Designing a nanobody against a LysR family substrate-binding domain

The target is a LysR family substrate-binding domain-containing protein from Actinomycetes: MLLADARGVVTAMDRLSHSASTQARRLSGRLVVGTVGAEAAMPYTRAVLSLLHTRHPQVQIDVRSLHFADHFDALFRHDVDVVFLRPPVPDGIEVQHLATEDRLACLPASDPLAERERITLAQLADRPVIDVPPQVPRVWWDFWAVDPRPGDTPVRHGPVASDVEGLLHLVARGEGMCFLPAAARDLFPRPGVSYVEVTDLPPSTAGLAWLRSNRTEPLIKAVVRSATRIRVTNLSASLDSASATRS

The starting binder is a 126-residue nanobody: QVQLVESGGGLVQAGGSLRLSCAASGRTSSLYSMGWFRQAQGKEREFVATILGYSDETYYTNSVKGRFTISRDDATNTVYLQMNSLKPEDTAIYYCAASSRPWAPVTGKPEDYNYWGQGTQVTVSS

Structure prediction before any mutation:
């Protein structure tokens, strides 16, 4: 009796698993994926897109690079279906969190602070921060510039850059500084640029973003499920490191 | 300007549960974090939990980890604090707090939060 019942359950689970796999393979269409900076090369981006392809082999995945001025607007214009980007995001955009990482100060190598292992936001108070085009949502760039600084001290703004390559060029020329995710140290080494740890800078996040109004579209649901799976795998591996700042 | 309105406080026996709500209105798109502080009689206001406005990252003080859960409903700009396994030491006025300051999302310092609710009393009887 119990053995026969157990065999019946195993058989039903096998049938369910096979049927779900077959239906997943029927999903087809074109998913246009936007990326900002080096997000296309990040391990979580590659893992999400690889899992999506494995689950849905008939989905065509097109990847496009976006500039700062365009990376949110491309979603609203429907030029891309999803974007790998770094929050915060404007209203109307939903995000599946993929990674948390520290931010580094990106300084001219000629800056005396560039020789330090680590610095504070207060030590950077007089340095101009490279700016972005006015189309970029201010809540996004205020987060990345850390504007204002602790004590509500305003940031001095430097010249404008349209993308990460422009940021790094201006920093190398000594025109100002910026903050970048820690991964940038490995992905964007540049003569004339130094990356320095900042002890009192909150971490940043990376995620997959889409329009809230598209949340029920089959291709959106498919890539979001893949992103959720990759985050769950990563969360299991790093659960103890998720402890927060305490007062 | 942002306004925060708390609800859900009250009296509960030890081991019980309460759910606090904090509805935000106004210029909420400028908020980097929302969370909860508490102040027991005769003590300073202390950090309880926060949730980032731009991710699903959450942070808790050690004494509430595993018992309290913070969550967010983006459609209503509402943050919830589910408080389970309540203890008499959890008795306090609970304040919703939010910050439009980019350095505050993970700090537990009250001075880094620039919007505050009026507070809701939570009393846990033994």
């Amino acid at each position: 009796m119990l053995l026969a019942d157990a065999r019946g359950v195993v058989t039903a689970m096998d049938r369910l698993s096979h049927s779900a796999s077959t239906q997943a393979r029927r999903l087809s269409g074109r998913l246009v994926v936007g990326t900002v900076g080096a997000e296309a090369a990040m391990p979580y981006t590659r893992a999400v897109l690889s899992l999506l392809h494995t689950r849905h082999p008939q989905v065509q995945i097109d990847v496009r690079s976006l500039h700062f001025a365009d990376h949110f607007d491309a979603l609203f214009r429907h030029d891309v279906d999803v974007v790998f980007l770094r929050p915060p995001v404007p209203d109307g955009i939903e995000v599946q969190h993929l990674a948390t990482e520290d931010r580094l100060a990106c300084l001219p190598a000629s800056d005396p602070l560039a020789e330090r292992e680590r610095i504070t936001l207060a030590q950077l108070a007089d340095r101009p921060v490279i700016d972005v085009p006015p189309q970029v949502p201010r809540v996004w760039w205020d987060f990345w510039a850390v504007d204002p600084r602790p004590g509500d001290t305003p940031v001095r703004h430097g010249p404008v850059a349209s993308d990460v390559e422009g940021l790094l060029h201006l920093v190398a020329r000594g025109e100002g500084m910026c903050f970048l995710p820690a991964a940038a140290r490995d992905l964007f080494p540049r003569p004339g640029v130094s990356y320095v740890e900042v002890t009192d800078l909150p971490p940043s996040t990376a995620g997959l973003a889409w329009l809230r109004s598209n949340r029920t579209e089959p291709l959106i649901k498919a890539v979001v499920r893949s992103a959720t799976r990759i985050r769950v795998t990563n969360l299991s591996a790093s659960l103890d490191s998720a402890s927060a700042t305490r007062s | 300007q942002v306004q925060l309105v708390e609800s859900g406080g009250g009296l509960v026996q030890a081991g019980g549960s309460l759910r606090l709500s904090c509805a935000a209105s106004g210029r909420t798109s400028s908020l980097y974090s929302m969370g909860w502080f508490r102040q027991a009689q005769g003590k300073e206001r202390e950090f309880v939990a926060t949730i980032l406005g731009y991710s699903d990252e959450t942070y808790y003080t050690n004494s509430v980890k595993g018992r309290f859960t913070i969550s967010r409903d983006d459609a209503t700009n509402t943050v919830y604090l589910q408080m389970n396994s309540l203890k008499p030491e959890d008795t306090a006025i609970y304040y919703c707090a939010a910050s439009s300051r980019p350095w505050a999302p993970v700090t537990g310092k009250p001075e880094d939060y620039n919007y505050w609710g009026q507070g809701t009393q939570v009393t846990v009887s033994s």

Residues are numbered sequentially along each chain, not by an antibody scheme. The site combines proline-rich target loops, a helical patch bearing Val139 and Phe143, and strand residues such as Thr205. All three of the nanobody's binding loops, CDR1, CDR2 and CDR3, reach it.

Every structure and outcome here is computed by a predictive model, not measured. Each variant is compared with the baseline, the best design so far. Swaps are always in the binder.

Q: What happens when Ser29 in CDR1 changes to His?

A: The variant is far less likely to bind, by the model, and is dropped. Ser29 only grazes the target's Asp91 and Val139, and with His the binder cannot be placed reliably. The larger ring may be hard to accommodate in this starting arrangement.

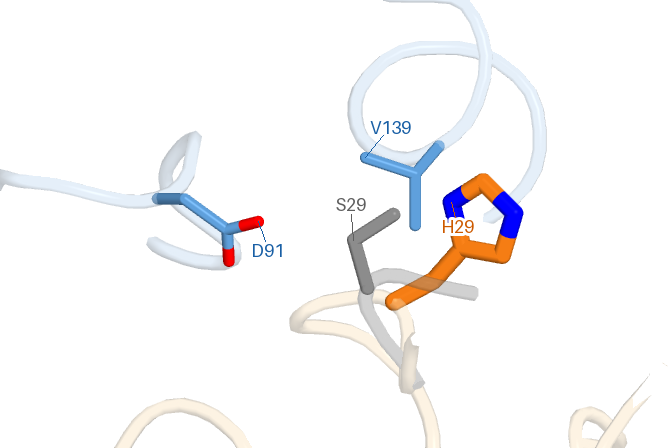
Ser29 to His, overlaid on the baseline pose near target Asp91 and Val139, with the old side chain gray, the new one orange and target residues blue. Throughout, dashed lines are the polar contacts of just the one model drawn; the description keeps to bonds found in a majority of the models.

Q: How does Tyr32 to Ala, also in CDR1, fare?

A: The modelled interaction gets much weaker, so Tyr stays. Tyr32 lies against the target's Val139 and Phe143 and hydrogen-bonds to the Val139 backbone. Alanine's methyl group probably leaves this hydrophobic patch uncovered, and no dependable complex emerges.

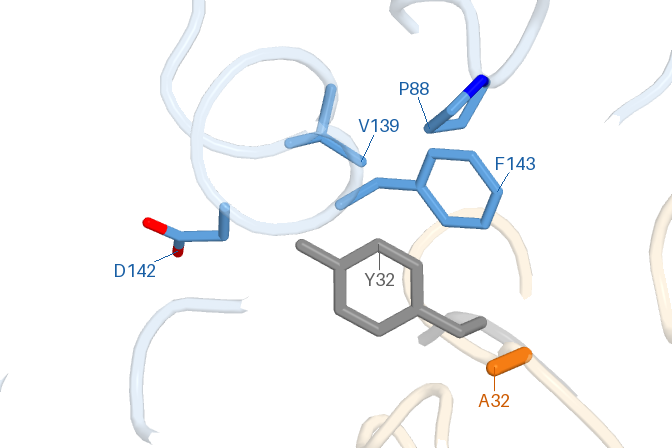
Tyr32 to Ala, with target Val139, Asp142 and Phe143.

Q: What does Ser29 to Leu do?

A: Predicted binding falls sharply, and the swap is discarded. Serine's light touch on target Asp91 and Val139 gives way to an uncertain placement of the whole binder. A bulky, nonpolar side chain is plausibly a poor neighbour for the aspartate.

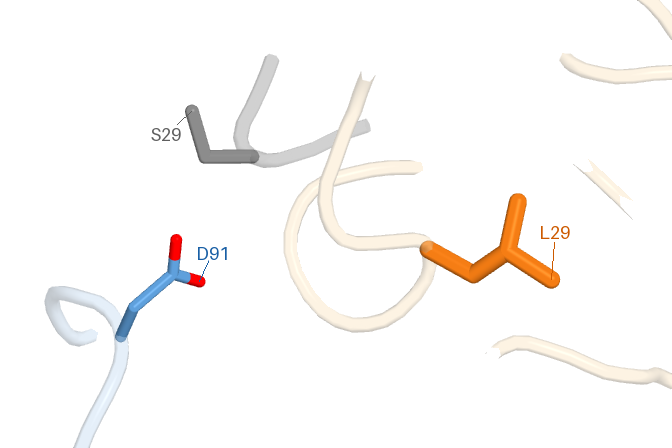
Ser29 to Leu, overlaid on the baseline pose near target Asp91.

Q: What follows from Ser30 to Ala in CDR1 with Tyr59 to Phe in CDR2?

A: The model rates this variant less likely to bind, and neither swap is kept. Each removes a hydroxyl at the interface's edge. Ala30 brushes target Val139 as serine does, while Phe59 loses tyrosine's faint contact with target Pro203. The binder's Tyr32 gains contact with target Pro88, and these small changes do not clearly explain the decline.

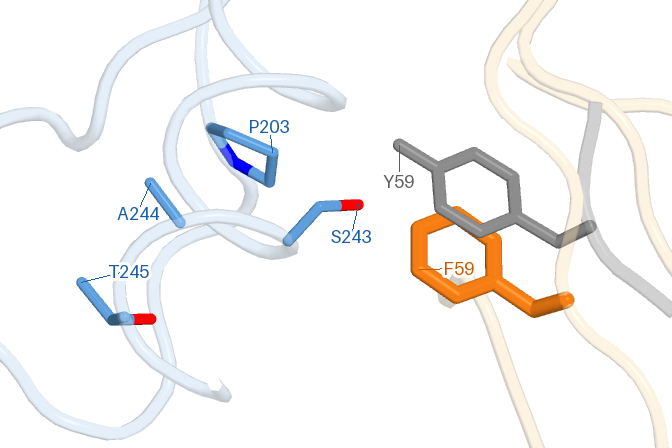
Tyr59 to Phe, with target Pro203, Ser243, Ala244 and Thr245.

Q: How does Ser29 to His behave alongside Tyr54 to Trp in CDR2?

A: The modelled interaction is about as strong as before, so the baseline stands. His29 now rests against target Asp91. Where Tyr54 meets target Phe143, the broader Trp ring lies on Pro87, Pro88 and Val89. Since His29 alone fares badly, Trp54 appears to compensate, perhaps because aromatic faces stack well on proline rings.

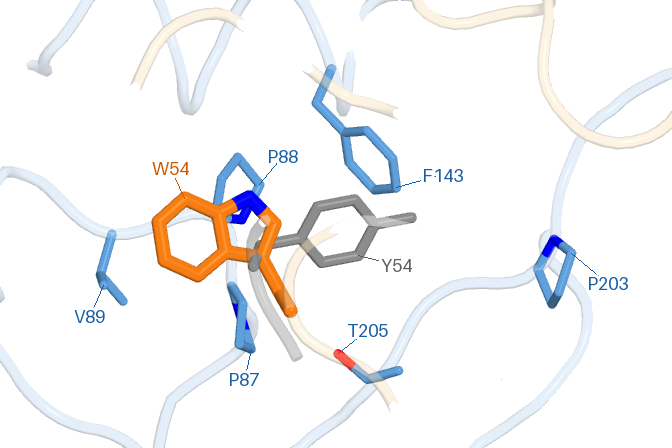
Tyr54 to Trp, with target Pro87, Pro88, Val89 and Phe143.

Q: What about Ser29 to Gly together with Arg101 to Tyr in CDR3?

A: Binding becomes far less likely, by the model, and both swaps are set aside. The variant finds no well-defined position. Arg101 forms a salt bridge with target Asp152 that neutral tyrosine cannot replace, while glycine removes a marginal side chain and may loosen CDR1. Either could contribute.

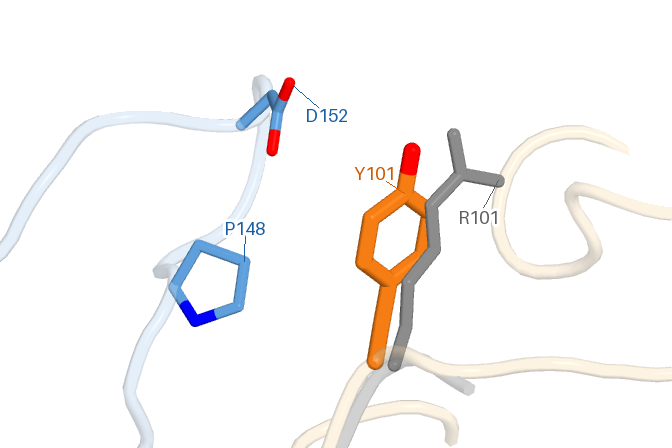
Arg101 to Tyr, with target Pro148 and Asp152.

Q: What is the effect of Tyr54 to Val with Gly108 to Asp in CDR3?

A: A much weaker modelled interaction results, leaving the baseline in place. Valine is short and may not cover target Phe143 as Tyr54 does. Gly108 has no lasting target contact, but aspartate adds charge and could distort the loop. The complex is too uncertain to separate these possibilities.

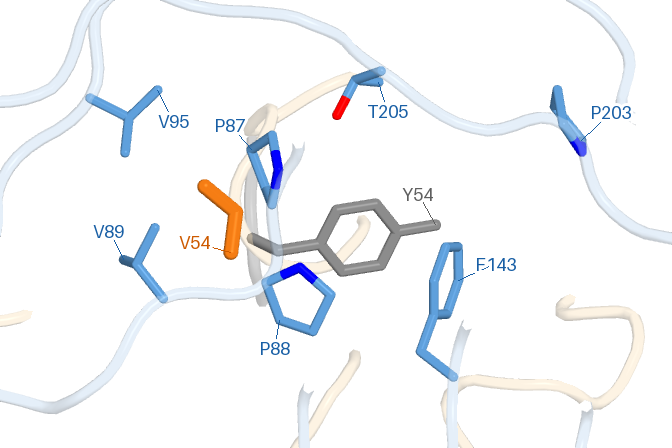
Tyr54 to Val, overlaid on the baseline pose near target Pro87, Pro88 and Phe143.

Q: How do the neighbouring CDR2 swaps Gly53 to Leu and Tyr54 to Trp perform?

A: The modelled interaction gets stronger, and this variant becomes the baseline. The binder shifts, and position 54 trades target Phe143 for Pro87 and Pro88, while its backbone hydrogen-bonds to target Thr205. The binder's Val106 loses contact with target Pro202. Like glycine, Leu53 has no persistent target contact, so any contribution is probably through loop shape. Neither swap can be credited alone.

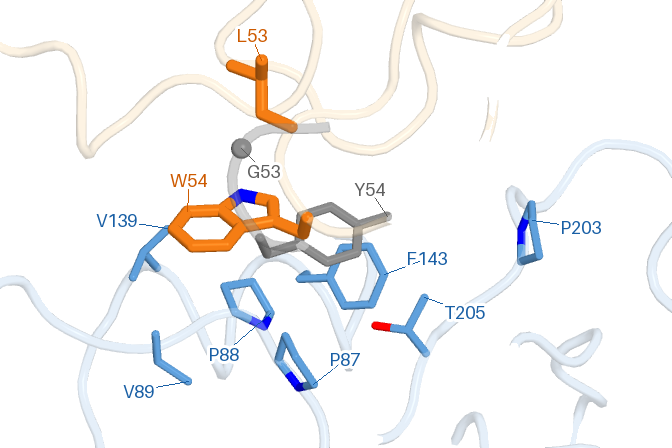
Gly53 to Leu and Tyr54 to Trp, with target Pro87, Pro88, Phe143 and Thr205.

Q: On this baseline, what comes of Ser29 to His with Pro110 to Ala in CDR3?

A: The variant is more likely to bind, by the model, and both swaps carry forward. His29 settles against target Asp91, which serine only skims, and the binder's Trp54 extends its contact to target Val89. Position 110 has no regular target contact before or after, though an indirect effect is possible. The polar histidine ring seems to suit Asp91 when Trp54 occupies the same target loop.

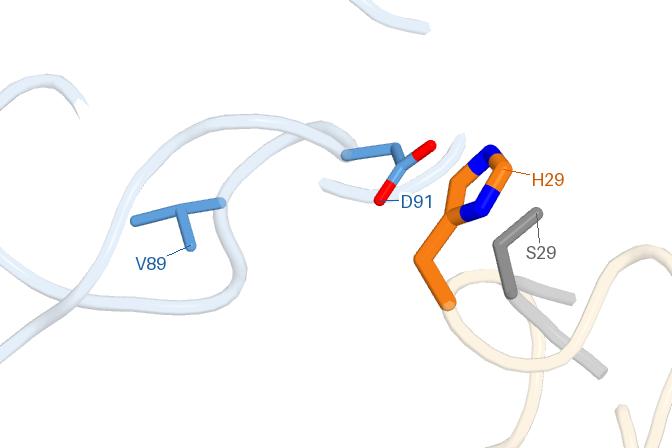
Ser29 to His, with target Val89 and Asp91.

Q: What does Thr107 to Asn in CDR3 change?

A: Predicted binding is essentially unchanged, and Thr107 is retained. Neither small polar side chain holds a contact with the target, which probably explains the indifference.

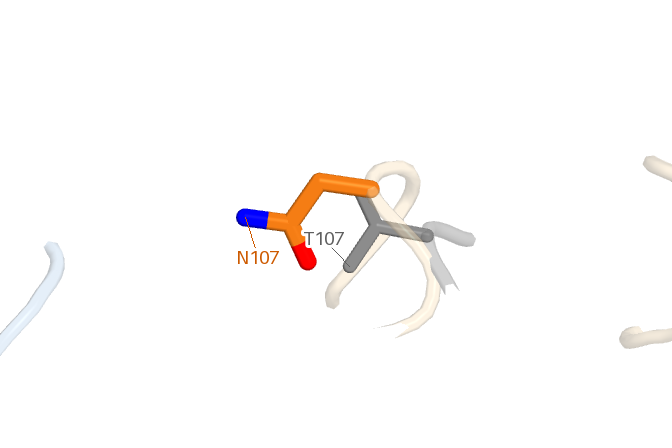
Thr107 to Asn, with no target residue close enough to be drawn.

Q: What happens with His29 to Ser plus Arg101 to Tyr?

A: The modelled interaction weakens greatly, and the baseline is kept. The swaps remove the histidine on target Asp91 and the charge paired with target Asp152, and no reliable arrangement is found. Earlier baselines tolerate Ser29, whereas both Tyr101 variants fare badly, so the lost salt bridge is the likelier cause.

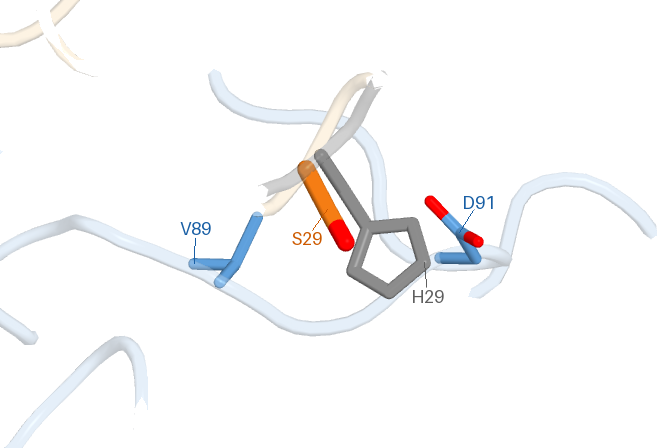
His29 to Ser, with target Val89 and Asp91.

Q: How does the CDR1 pair Ser30 to Val and Tyr32 to His fare?

A: By the model, it is much less likely to bind, so it goes no further. The binder's placement becomes unclear. Histidine is smaller and more polar than tyrosine and may suit target Val139 and Phe143 poorly. Valine also adds bulk where Ser30 just reaches Val139, so the cause stays open.

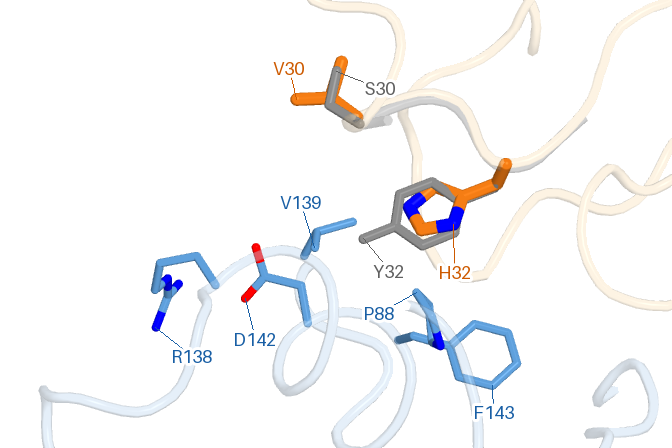
Ser30 to Val and Tyr32 to His, overlaid on the baseline pose near target Val139, Asp142 and Phe143.

Q: What does Tyr32 to Phe do?

A: The modelled interaction strengthens, and Phe32 joins the baseline. The hydrogen bond to the target's Val139 backbone disappears, but the ring stays on Val139 and Phe143 and now also meets Asp142. Given the Ala and His results, a nonpolar six-membered ring seems to matter more here than the hydrogen bond. Without the hydroxyl, it may sit more snugly against the helix.

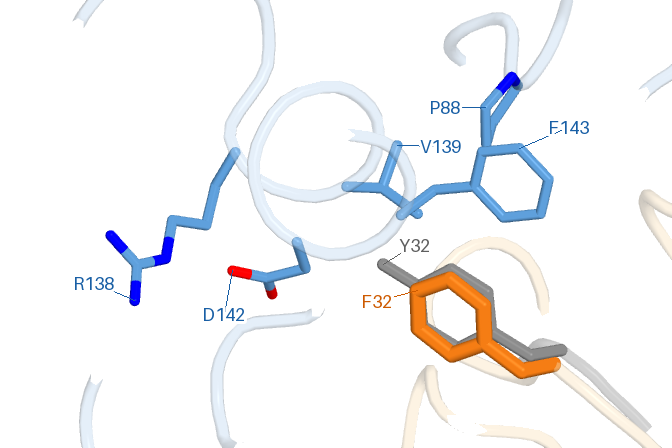
Tyr32 to Phe, with target Val139, Asp142 and Phe143.

Q: What results from Ser30 to Arg with Leu52 to Lys in CDR2?

A: Predicted binding drops steeply, and neither swap is adopted. Leu52 makes a nonpolar contact with target Pro202, and Ser30 sits at the fringe of target Val139. Long, charged side chains probably suit these nonpolar neighbours badly, but with no trustworthy complex, neither can be singled out.

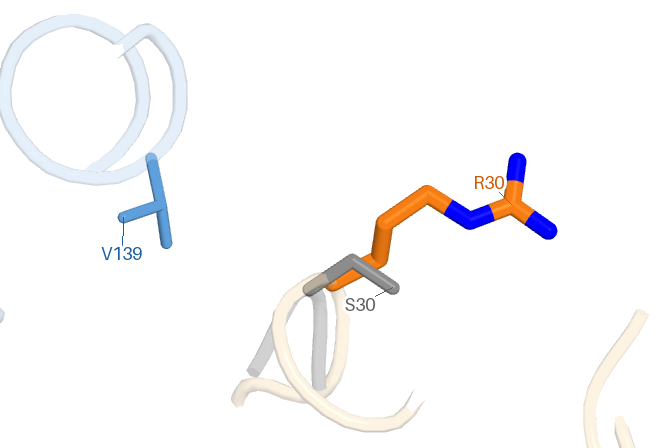
Ser30 to Arg, overlaid on the baseline pose near target Val139.

Q: What if two CDR3 residues trade places, Arg101 to Pro and Pro102 to Arg?

A: The model finds binding far less likely, so the original order stays. Arg101 pairs with target Asp152, while Pro102 nestles among target Asp142, Val146, Asp147 and Pro148. After the exchange, the binder has no settled position. Net charge is the same, which suggests that the exact placement of the charge, the proline or both matters.

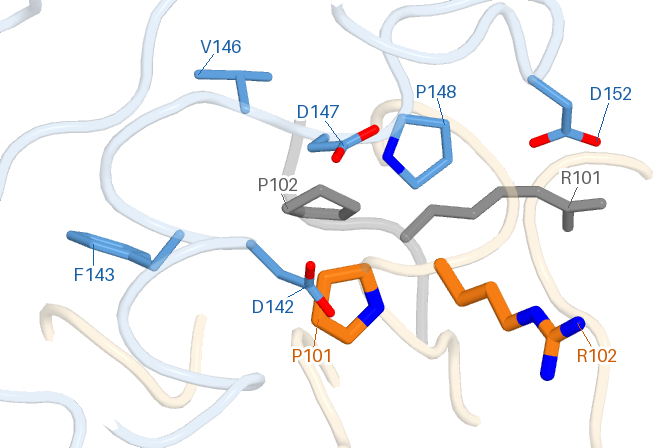
Arg101 to Pro and Pro102 to Arg, overlaid on the baseline pose near target Val146, Pro148 and Asp152.

Q: How does Phe32 to Trp turn out?

A: The modelled interaction gets much weaker, and Phe32 remains. Phenylalanine fits against target Val139, Asp142 and Phe143, whereas the Trp variant cannot be positioned with any certainty. The double ring is probably too large for a space that accepts Phe or Tyr.

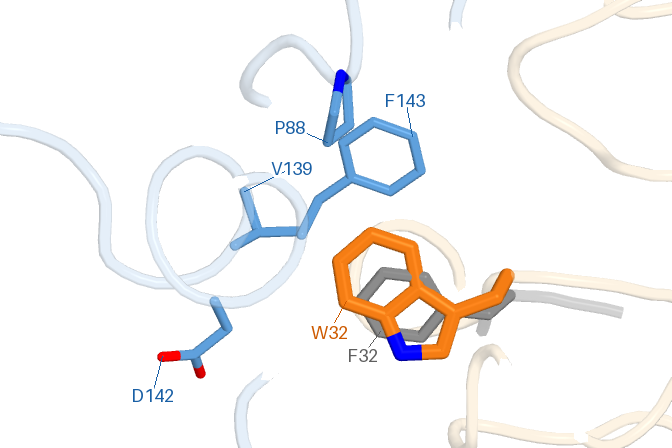
Phe32 to Trp, with target Pro88, Val139, Asp142 and Phe143.

Q: What is the result of Pro102 to Leu?

A: This variant is far less likely to bind, by the model, and is not kept. Proline's close fit with target Asp142, Val146, Asp147 and Pro148 has no dependable counterpart with leucine. Both are nonpolar, so proline's compact shape or its restraint of the CDR3 backbone is probably what counts.

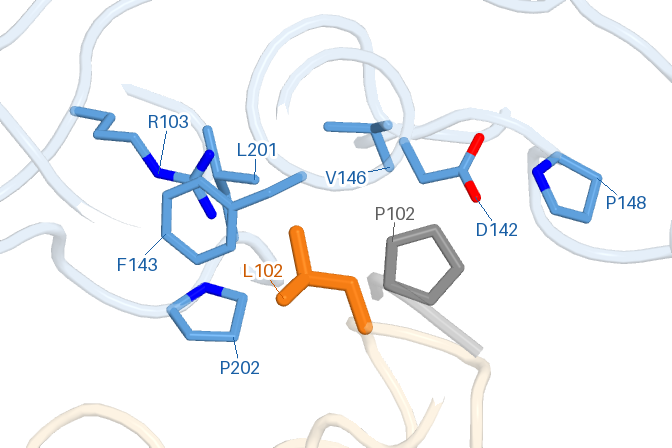
Pro102 to Leu, with target Asp142, Phe143, Val146 and Pro148.

The best design overall carries Ser29 to His, Tyr32 to Phe, Gly53 to Leu, Tyr54 to Trp and Pro110 to Ala. The model is confident in its interface and rates it far more likely to bind than the start.

Its sequence is: QVQLVESGGGLVQAGGSLRLSCAASGRTHSLFSMGWFRQAQGKEREFVATILLWSDETYYTNSVKGRFTISRDDATNTVYLQMNSLKPEDTAIYYCAASSRPWAPVTGKAEDYNYWGQGTQVTVSS

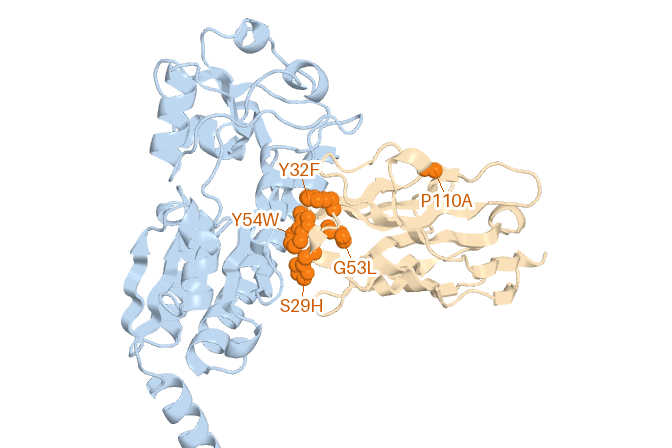
The final complex, with the target pale blue, the binder pale orange and side chains that differ from the start as orange spheres.

For this target, the predictions favor aromatic rings sized to their surroundings: Phe at binder position 32 against target Val139, Asp142 and Phe143, and Trp at 54 across target Pro87, Pro88, Val89 and Phe143. His29 suits target Pro90 and Asp91, but only in designs that also have Trp54. Leu53 and Ala110 accompany the gains, though their separate roles are unknown.

In CDR3, the predictions favor keeping positively charged Arg101 opposite target Asp152 and compact Pro102 beside target Val146 and Pro148. In CDR2, they favor nonpolar Leu52 on target Pro202. The binder's Trp103 on target Pro148 to Pro150, and its Ser55 and Asp56 hydrogen-bonding to the target's Pro203 backbone and His97 respectively, also support the modelled interface but are untested.

The predictions argue against Ala or Trp at 32, Leu at 29 in the starting design, and replacing Pro102. Less certainly, because they come in paired swaps, they disfavor His at 32, Val at 54, added charge at 30 or 52, and loss of Arg101.